Biochemist: The site is made entirely of loops, with greasy and aromatic side chains mixed among charged ones. How does a small helical binder cover the nonpolar parts while satisfying the polar groups beside them? The target is a cupredoxin domain-containing protein from Sphingomonadaceae.

Target sequence: MAWSRAIAHVSVAAVLFAVTGEAAGESVSGRQSRTFTIVIDKMAFGSASPDLRVGDAVVWINRDLFRHTATALDKSFDVDLEPGKSARITLTRPGVIAFVCRYHPGMKGKLQVHERR

Starting minibinder, 74 residues: QEEEEEEEEEEERIQQQLYLMMKDFKENGPKKGAKIYEKEMRELVKKFPKNSPLRERKARDFERAFDEFYKKYR

A model of the two together, with the target as the first chain:
């Protein structure tokens, strides 16, 4: 019963809650972290929001029939997604973060991550 | 009837994915990447319904494209 240490059981289900919970909590707080979605479809990364900040979450969704990764060149994130899967990361570094798919060399993208305010 | 429309839509999606993969391979497939693309395309062709005539046709198109690539780069 008391085995759930705060960090031991962060699961895929927690990622899903973060995505759905953001839509419900629309009360305005300028410092509240937000969750953004990037869809991988048609051998391409979807557009990233220009308003990403350190502390925001990104949910990567693979809608292709191929396995893809979103792998930051600075190693600040790396998600590996079988077809139809998704994963959540939290942005920890400001700046322009280039990322690639490790399996498909034509798939490249960049995130512009602003400092936390 | 509804089943036929869903099957046709799925086949069309598979064809689009194959087209996009072959396009990426031709534009960006380095010497080291060809076998990875070949494996992925073989797996995708298997997602066609077993009796679909598209399965055989796409397998032949794919085989031809990779034969052409390997002849070019030895």
């Amino acid at each position: 019963m008391a085995w759930s240490r705060a960090i031991a059981h962060v699961s895929v289900a927690a990622v899903l809650f973060a995505v759905t919970g953001e839509a419900a909590g629309e009360s305005v707080s300028g410092r509240q972290s937000r969750t953004f979605t990037i869809v991988i479809d048609k051998m391409a990364f979807g557009s990233a929001s220009p308003d990403l900040r350190v502390g925001d979450a990104v949910v990567w969704i693979n809608r292709d029939l191929f396995r893809h990764t979103a792998t930051a060149l600075d190693k600040s994130f790396d998600v590996d997604l079988e077809p139809g899967k998704s994963a959540r990361i939290t942005l920890t570094r400001p700046g322009v973060i280039a990322f690639v798919c490790r399996y498909h060399p034509g798939m490249k993208g960049k995130l512009q991550v602003h400092e936390r305010r | 009837q509804e089943e036929e429309e869903e099957e046709e839509e799925e086949e069309e999606r598979i064809q689009q994915q194959l087209y996009l993969m072959m396009k990426d391979f031709k534009e960006n497939g380095p010497k080291k990447g060809a076998k990875i693309y070949e494996k992925e395309m073989r797996e995708l062709v298997k997602k066609f319904p077993k009796n679909s005539p598209l399965r055989e046709r796409k397998a032949r198109d794919f085989e031809r494209a990779f034969d052409e690539f390997y002849k070019k780069y030895r």

Structural biologist: Every structure and binding effect here, however plausible, is only a computed prediction. Two binder helices face the site. The first lies against target Lys42, Met43 and the stretch from Arg63 to Phe66, while the second meets target Leu65, Phe66, His104 and Pro105. Each design is compared with the current lead, initially the starting sequence.

Biochemist: Binder Met21, in the first helix, rests against target Met43, Phe66 and His104. What does Met21Leu do?

Structural biologist: It is predicted to be deleterious, and no reliable bound pose emerges. In this setting, branched leucine may follow the surface less well than flexible methionine.

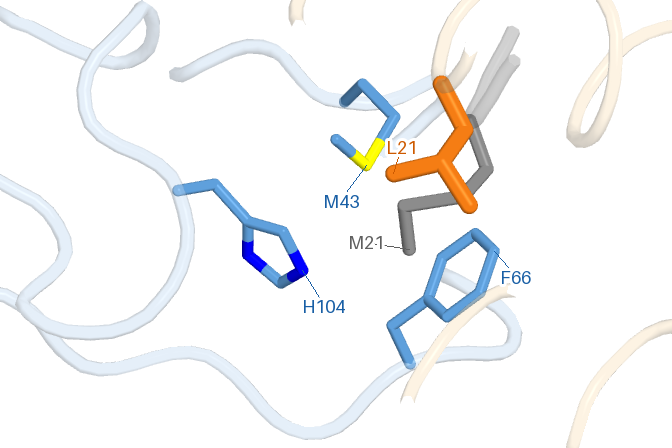
Met21Leu beside target Met43, Phe66 and His104, with the old side chain gray, the new one orange and target residues blue. These views use one predicted model apiece and draw its polar contacts as dashes; some don't hold up in repeat predictions, and the text doesn't count them.

Biochemist: In the same helix, Arg13 hydrogen-bonds to the backbone of target Arg63 and leans on target Leu65. What about Arg13Trp?

Structural biologist: That is expected to hurt, and the binder's placement becomes uncertain. A rigid indole probably cannot reproduce arginine's long reach to the backbone.

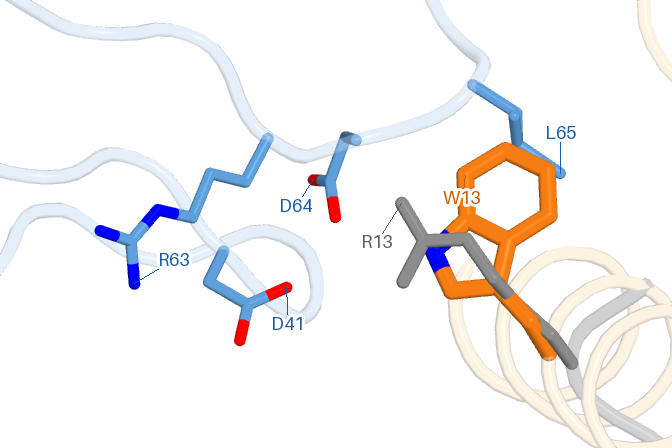
Arg13Trp laid onto the earlier pose, near target Asp41, Arg63, Asp64 and Leu65.

Biochemist: Tyr37, in the second helix, lies against target His104 and Pro105. How does Tyr37Glu fare?

Structural biologist: It is predicted to be neutral, so the lead stands. The glutamate only grazes target Tyr103. Binder Met41 gains contact with target Phe66, while binder Glu40 loses its hydrogen bond to His104. The ring seems dispensable, perhaps because gains and losses offset.

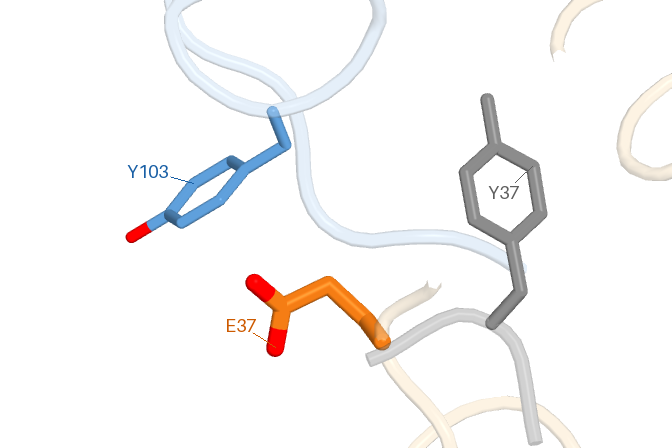
Tyr37Glu near target Tyr103, with the old binder laid onto the new pose.

Biochemist: Asn28, in a binder loop, touches target Pro105 and Gly106. What happens with Asn28His?

Structural biologist: The design is inferior by the score and has no dependable pose. The larger ring may fit poorly against that target loop.

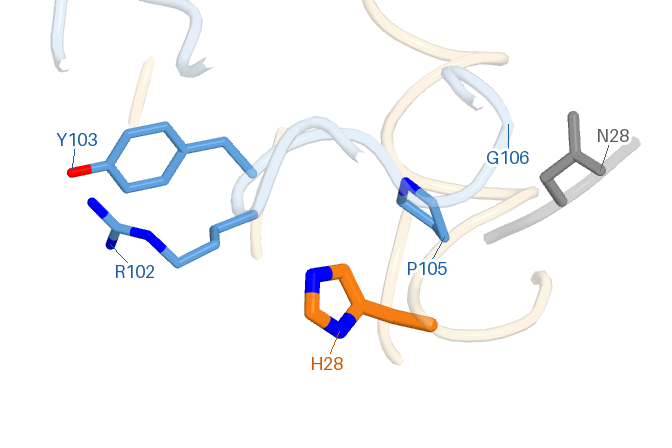
Asn28His laid onto the earlier pose, near target Arg102, Tyr103, Pro105 and Gly106.

Biochemist: Suppose Met21Leu and Tyr37Glu come together with Pro30Thr, at a loop proline that just brushes target Pro105?

Structural biologist: The combination is predicted to be beneficial, and all three enter the current lead. Leu21 rests on target Phe66, Glu37 meets target His104, and Thr30 makes no lasting contact. Binder Asp24 also gains contact with His104.

Alone, Met21Leu is predicted to be harmful and Tyr37Glu neutral, so context matters. Removing the proline might let the loop settle differently, but Pro30Thr is never assessed alone, and no single replacement can take the credit.

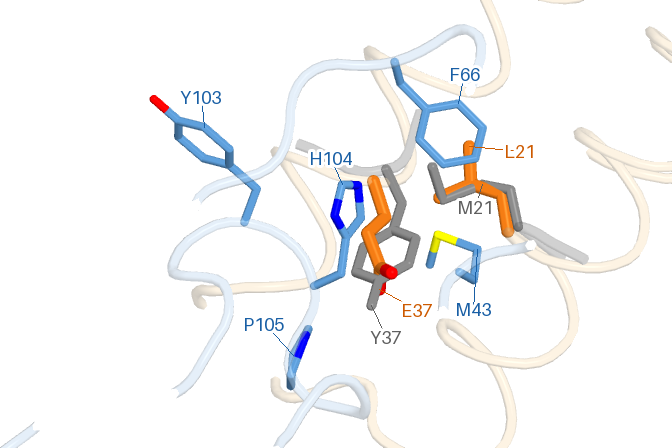
Met21Leu and Tyr37Glu with target Met43, Phe66, Tyr103, His104 and Pro105.

Biochemist: Binder Glu37 now sits against target His104. What does Glu37Leu change?

Structural biologist: It is predicted to be harmless but no better, and glutamate stays. Leu37 has no persistent target contact, while binder Lys47 picks up target Leu65. The acid appears unnecessary.

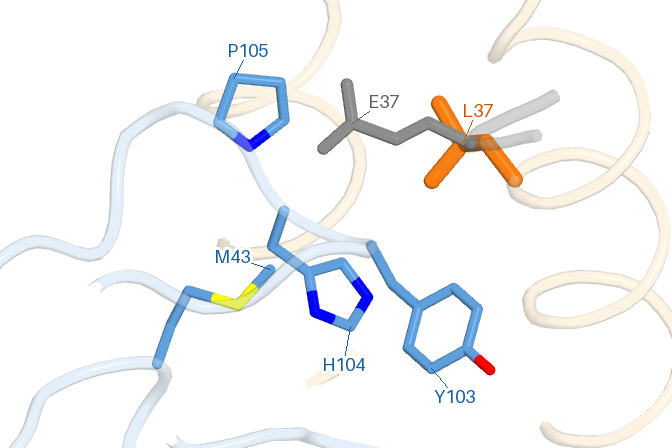
Glu37Leu near target Met43, Tyr103, His104 and Pro105.

Biochemist: And Glu37Asp, with the same charge on a shorter chain?

Structural biologist: This one is predicted to impair binding, leaving no trustworthy pose. Since leucine is tolerated without touching the target, lost contact is an unlikely explanation. Aspartate's weaker preference for helices may be responsible.

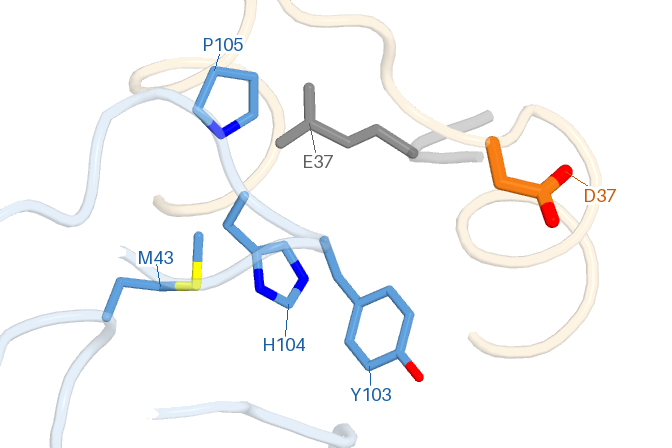
Glu37Asp laid onto the earlier pose, near target Met43, Tyr103, His104 and Pro105.

Biochemist: What about Glu37Gln, which swaps the acid facing His104 for an amide?

Structural biologist: The predicted effect is neutral, and the lead keeps Glu37. Glutamine skims target Tyr103, His104 and Pro105. This fits a position where suiting the helix matters more than any particular contact.

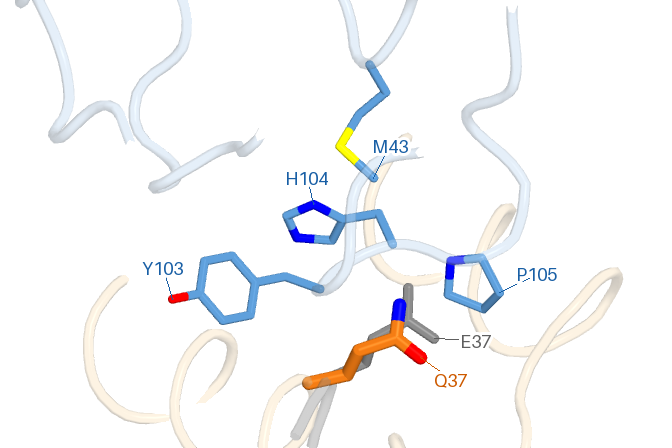
Glu37Gln near target Met43, Tyr103, His104 and Pro105.

Biochemist: One turn along, binder Glu40 presses on target His104 and hydrogen-bonds to it. What comes of Glu40Ile?

Structural biologist: It is expected to hurt badly, and the complex cannot be modelled with confidence. Isoleucine's side chain offers no hydrogen bond, and its branching near the backbone may also fit poorly.

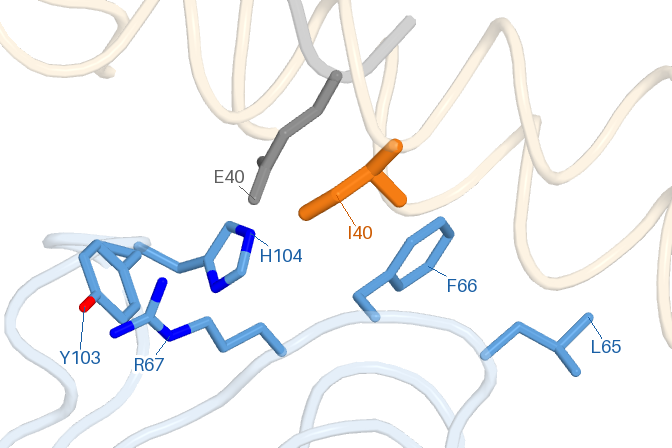
Glu40Ile with target Leu65, Phe66, Arg67, Tyr103 and His104.

Biochemist: Binder Leu21 rests on target Phe66. How does Leu21Phe compare?

Structural biologist: It is far inferior by the score, with no credible pose. Aromatic rings can pair well, but the space among target Met43, Phe66 and His104 is probably too tight for another.

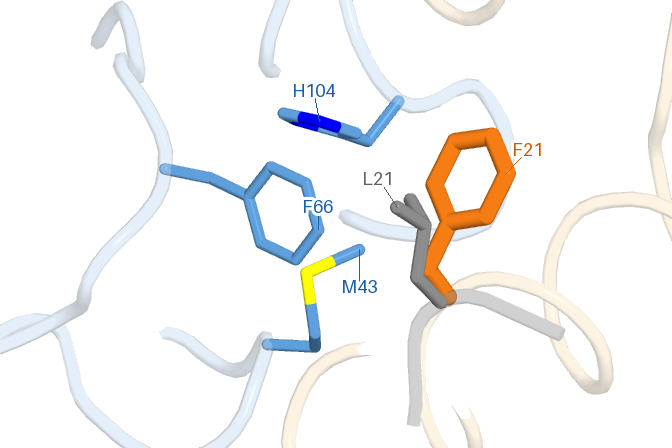
Leu21Phe with target Met43, Phe66 and His104.

Biochemist: Gln16, in the binder's first helix, lies against target Lys42. What does Gln16His do?

Structural biologist: It is predicted to be neutral and is not carried forward. Histidine keeps the Lys42 contact, which suggests that either polar side chain serves.

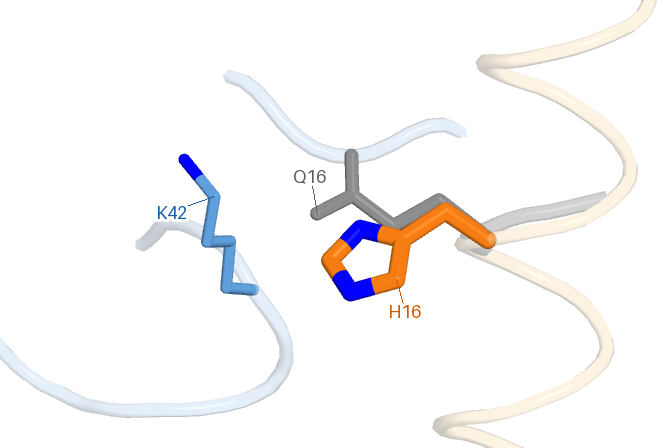
Gln16His beside target Lys42, with the old binder laid onto the new pose.

Biochemist: Asp24, in that helix, contacts target Met43 and His104 and hydrogen-bonds to the backbone of target Gly106. What about Asp24His?

Structural biologist: It is predicted to improve binding, and it joins the current lead. His24 keeps those interactions and adds target Pro105, which binder Asn28 gives up. The ring may cover this patch better, or shedding a negative charge beside nonpolar groups may be what counts.

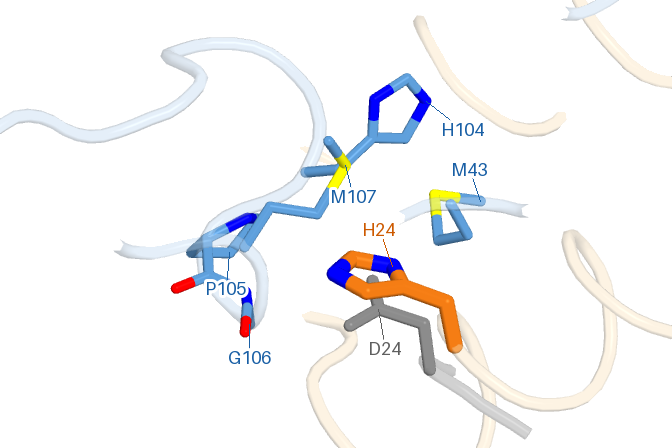
Asp24His with target Met43, His104, Pro105, Gly106 and Met107.

Biochemist: In this lead, binder Leu21 touches both target Met43 and Phe66. What is the result of Leu21Tyr?

Structural biologist: It is predicted to be strongly deleterious, and no convincing pose forms. As with phenylalanine, a rigid ring likely crowds the space, and the hydroxyl brings no evident rescue.

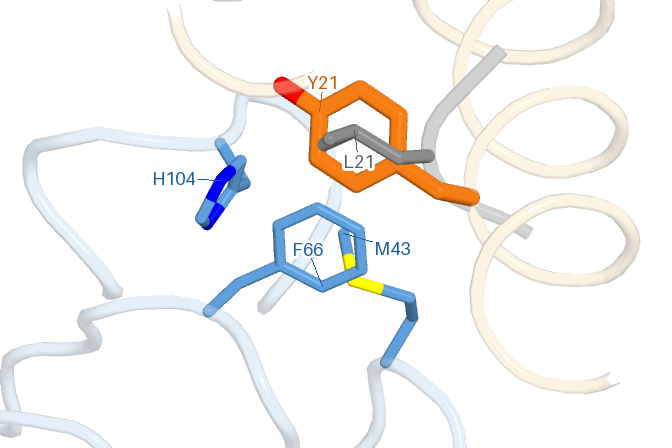
Leu21Tyr with target Met43, Phe66 and His104.

Biochemist: Binder His24 has three packing partners and the hydrogen bond to target Gly106. How does His24Ser fare?

Structural biologist: It is superior by the score, so the current lead takes serine. Ser24 only grazes target Met43, His104 and Pro105 and lacks the hydrogen bond, while binder Asn28 regains Pro105. Those contacts do not readily explain the gain. Both histidine and serine remove aspartate's charge, which may be the shared advantage, and serine may also leave more room.

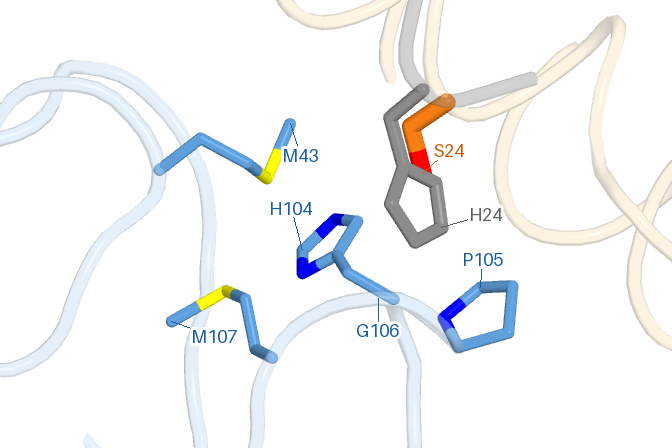
His24Ser with target Met43, His104, Pro105, Gly106 and Met107.

Biochemist: Back at binder Glu40, the hydrogen-bonding partner of target His104, what does Glu40Gln do?

Structural biologist: It is predicted to be helpful and becomes part of the current lead. Gln40 keeps the bond to His104, adds one to the backbone of target Arg67, and lies against target Phe66. An amide can both donate and accept hydrogen bonds, which probably lets it bridge the two loops.

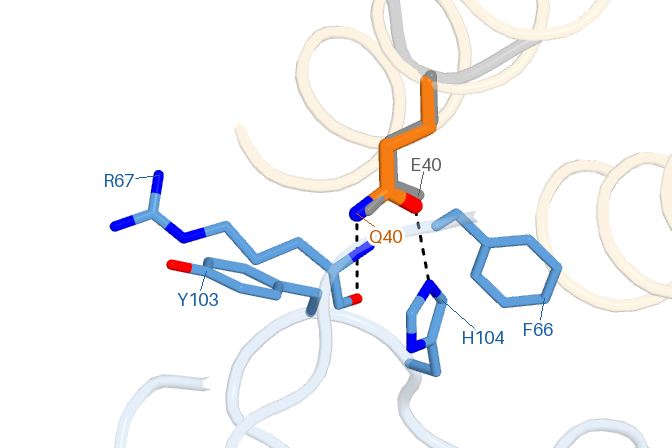
Glu40Gln with target Phe66, Arg67, Tyr103 and His104.

Biochemist: Leu20, in the binder's first helix, covers target Lys42 and Met43. What happens with Leu20Ala?

Structural biologist: A severe impairment of binding is predicted, with no reliable docked arrangement. Alanine suits a helix, so the likely cause is lost nonpolar contact with the methionine and the lysine's hydrocarbon stem.

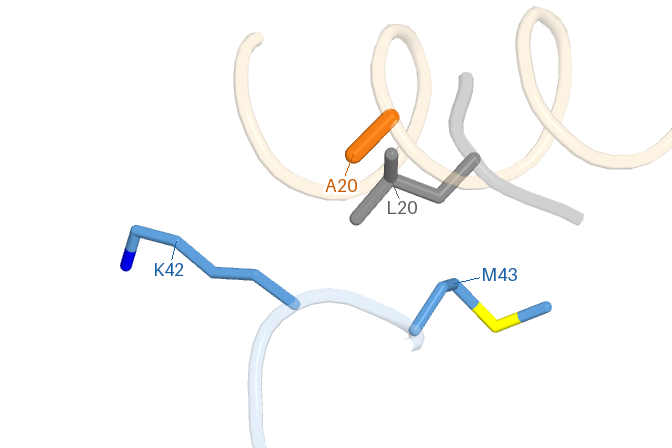
Leu20Ala with target Lys42 and Met43.

Biochemist: Binder Gln17 nestles against target Asp64, Leu65 and Phe66, hydrogen-bonding to Asp64 and the Leu65 backbone. What about Gln17Arg?

Structural biologist: That is expected to hurt greatly, and the pose becomes uncertain. Arginine could in principle pair with aspartate, but it is probably too long for a spot where the amide already meets two partners.

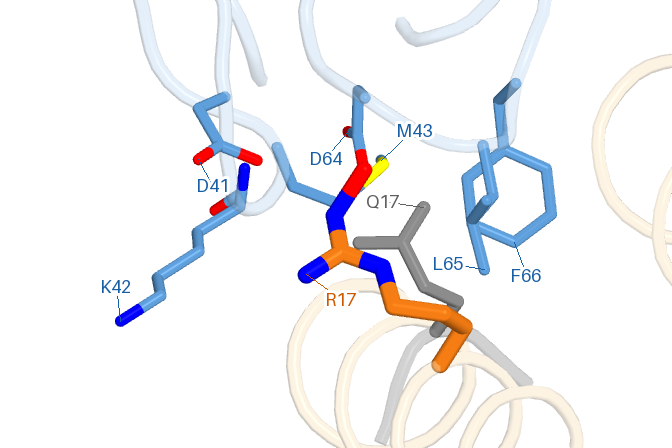
Gln17Arg with target Asp41, Lys42, Met43, Asp64, Leu65 and Phe66.

Biochemist: Binder Gln40 links target His104 to the Arg67 backbone while touching Phe66. How does Gln40Ser compare?

Structural biologist: By the score it is much inferior. Ser40 makes only glancing contact with Phe66 and Arg67, both hydrogen bonds disappear, and binder Glu37 loses His104. Taken with the isoleucine result, this suggests the position needs both reach and a polar tip.

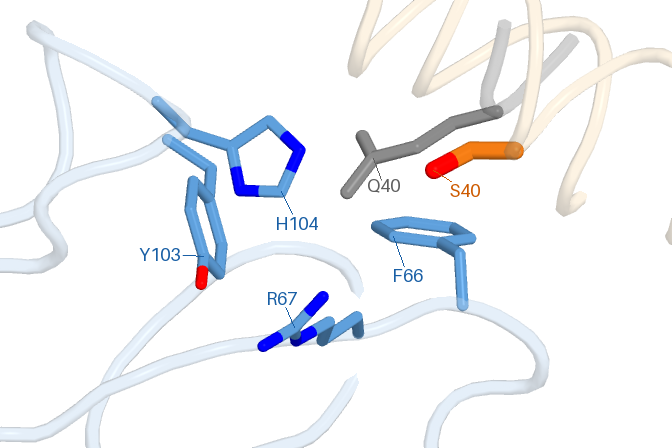
Gln40Ser with target Phe66, Arg67, Tyr103 and His104.

Biochemist: Ile36, in the binder's second helix, rests on target Tyr103. What does Ile36Leu do?

Structural biologist: It is predicted to be very harmful. Leu36 still meets Tyr103, but binder Leu21 loses target Met43 and binder Glu37 loses target His104. Moving the branch point may shift how the helices sit, so even an isomer can disturb contacts elsewhere.

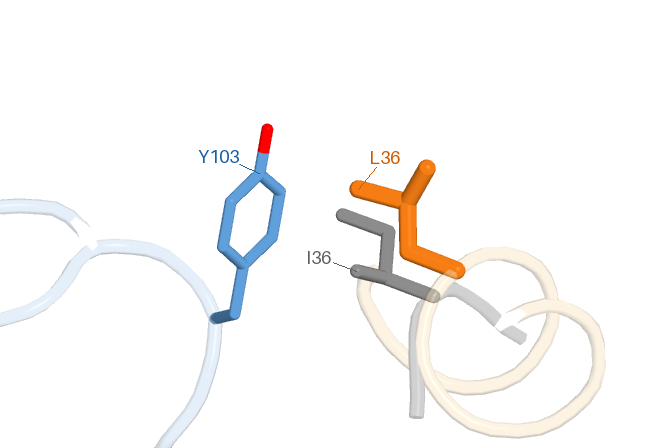
Ile36Leu beside target Tyr103, with the old binder laid onto the new pose.

Biochemist: Which design comes out best overall?

Structural biologist: The one carrying Met21Leu, Asp24Ser, Pro30Thr, Tyr37Glu and Glu40Gln relative to the start. It is far superior to the starting design by the score, and its interface is predicted with confidence.

Final sequence: QEEEEEEEEEEERIQQQLYLLMKSFKENGTKKGAKIEEKQMRELVKKFPKNSPLRERKARDFERAFDEFYKKYR

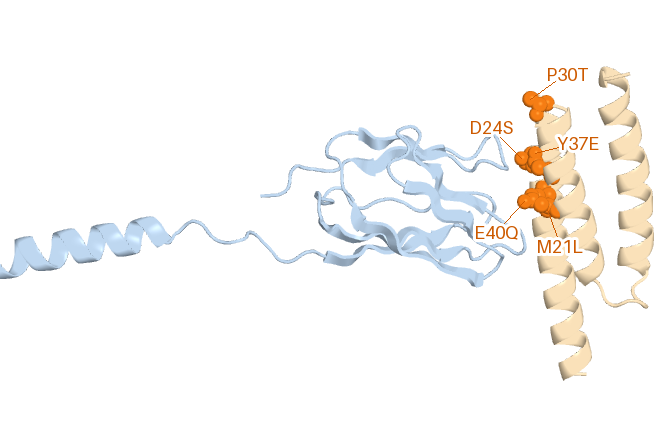
The whole final complex, with the target pale blue, the binder pale orange and side chains that differ from the start as orange spheres.

Biochemist: So what does this target want from a binder?

Structural biologist: The predictions favor nonpolar side chains of well-matched shape, flanked by polar ones that reach the target's loop backbone. On the binder, that means Leu20 over target Lys42 and Met43, Leu21 against Met43 and Phe66, and Ile36 on Tyr103. Leucine at 21 is favored only in combination with the other replacements. Binder Leu44 also covers target Leu65, though it is never varied.

The polar anchors are binder Arg13 to the target's Arg63 backbone, Gln17 to Asp64 and the Leu65 backbone, and Gln40 to His104 and the Arg67 backbone. Small, uncharged serine is preferred at binder position 24, with Asn28 beside target Pro105. Position 16 accepts glutamine or histidine, and 37 accepts several residues, though not aspartate.

The predictions argue against aromatic rings at 21, tryptophan at 13, histidine at 28 and arginine at 17. They also disfavor trimming Leu20 to alanine, exchanging Ile36 for leucine, and putting a short or purely nonpolar side chain at 40.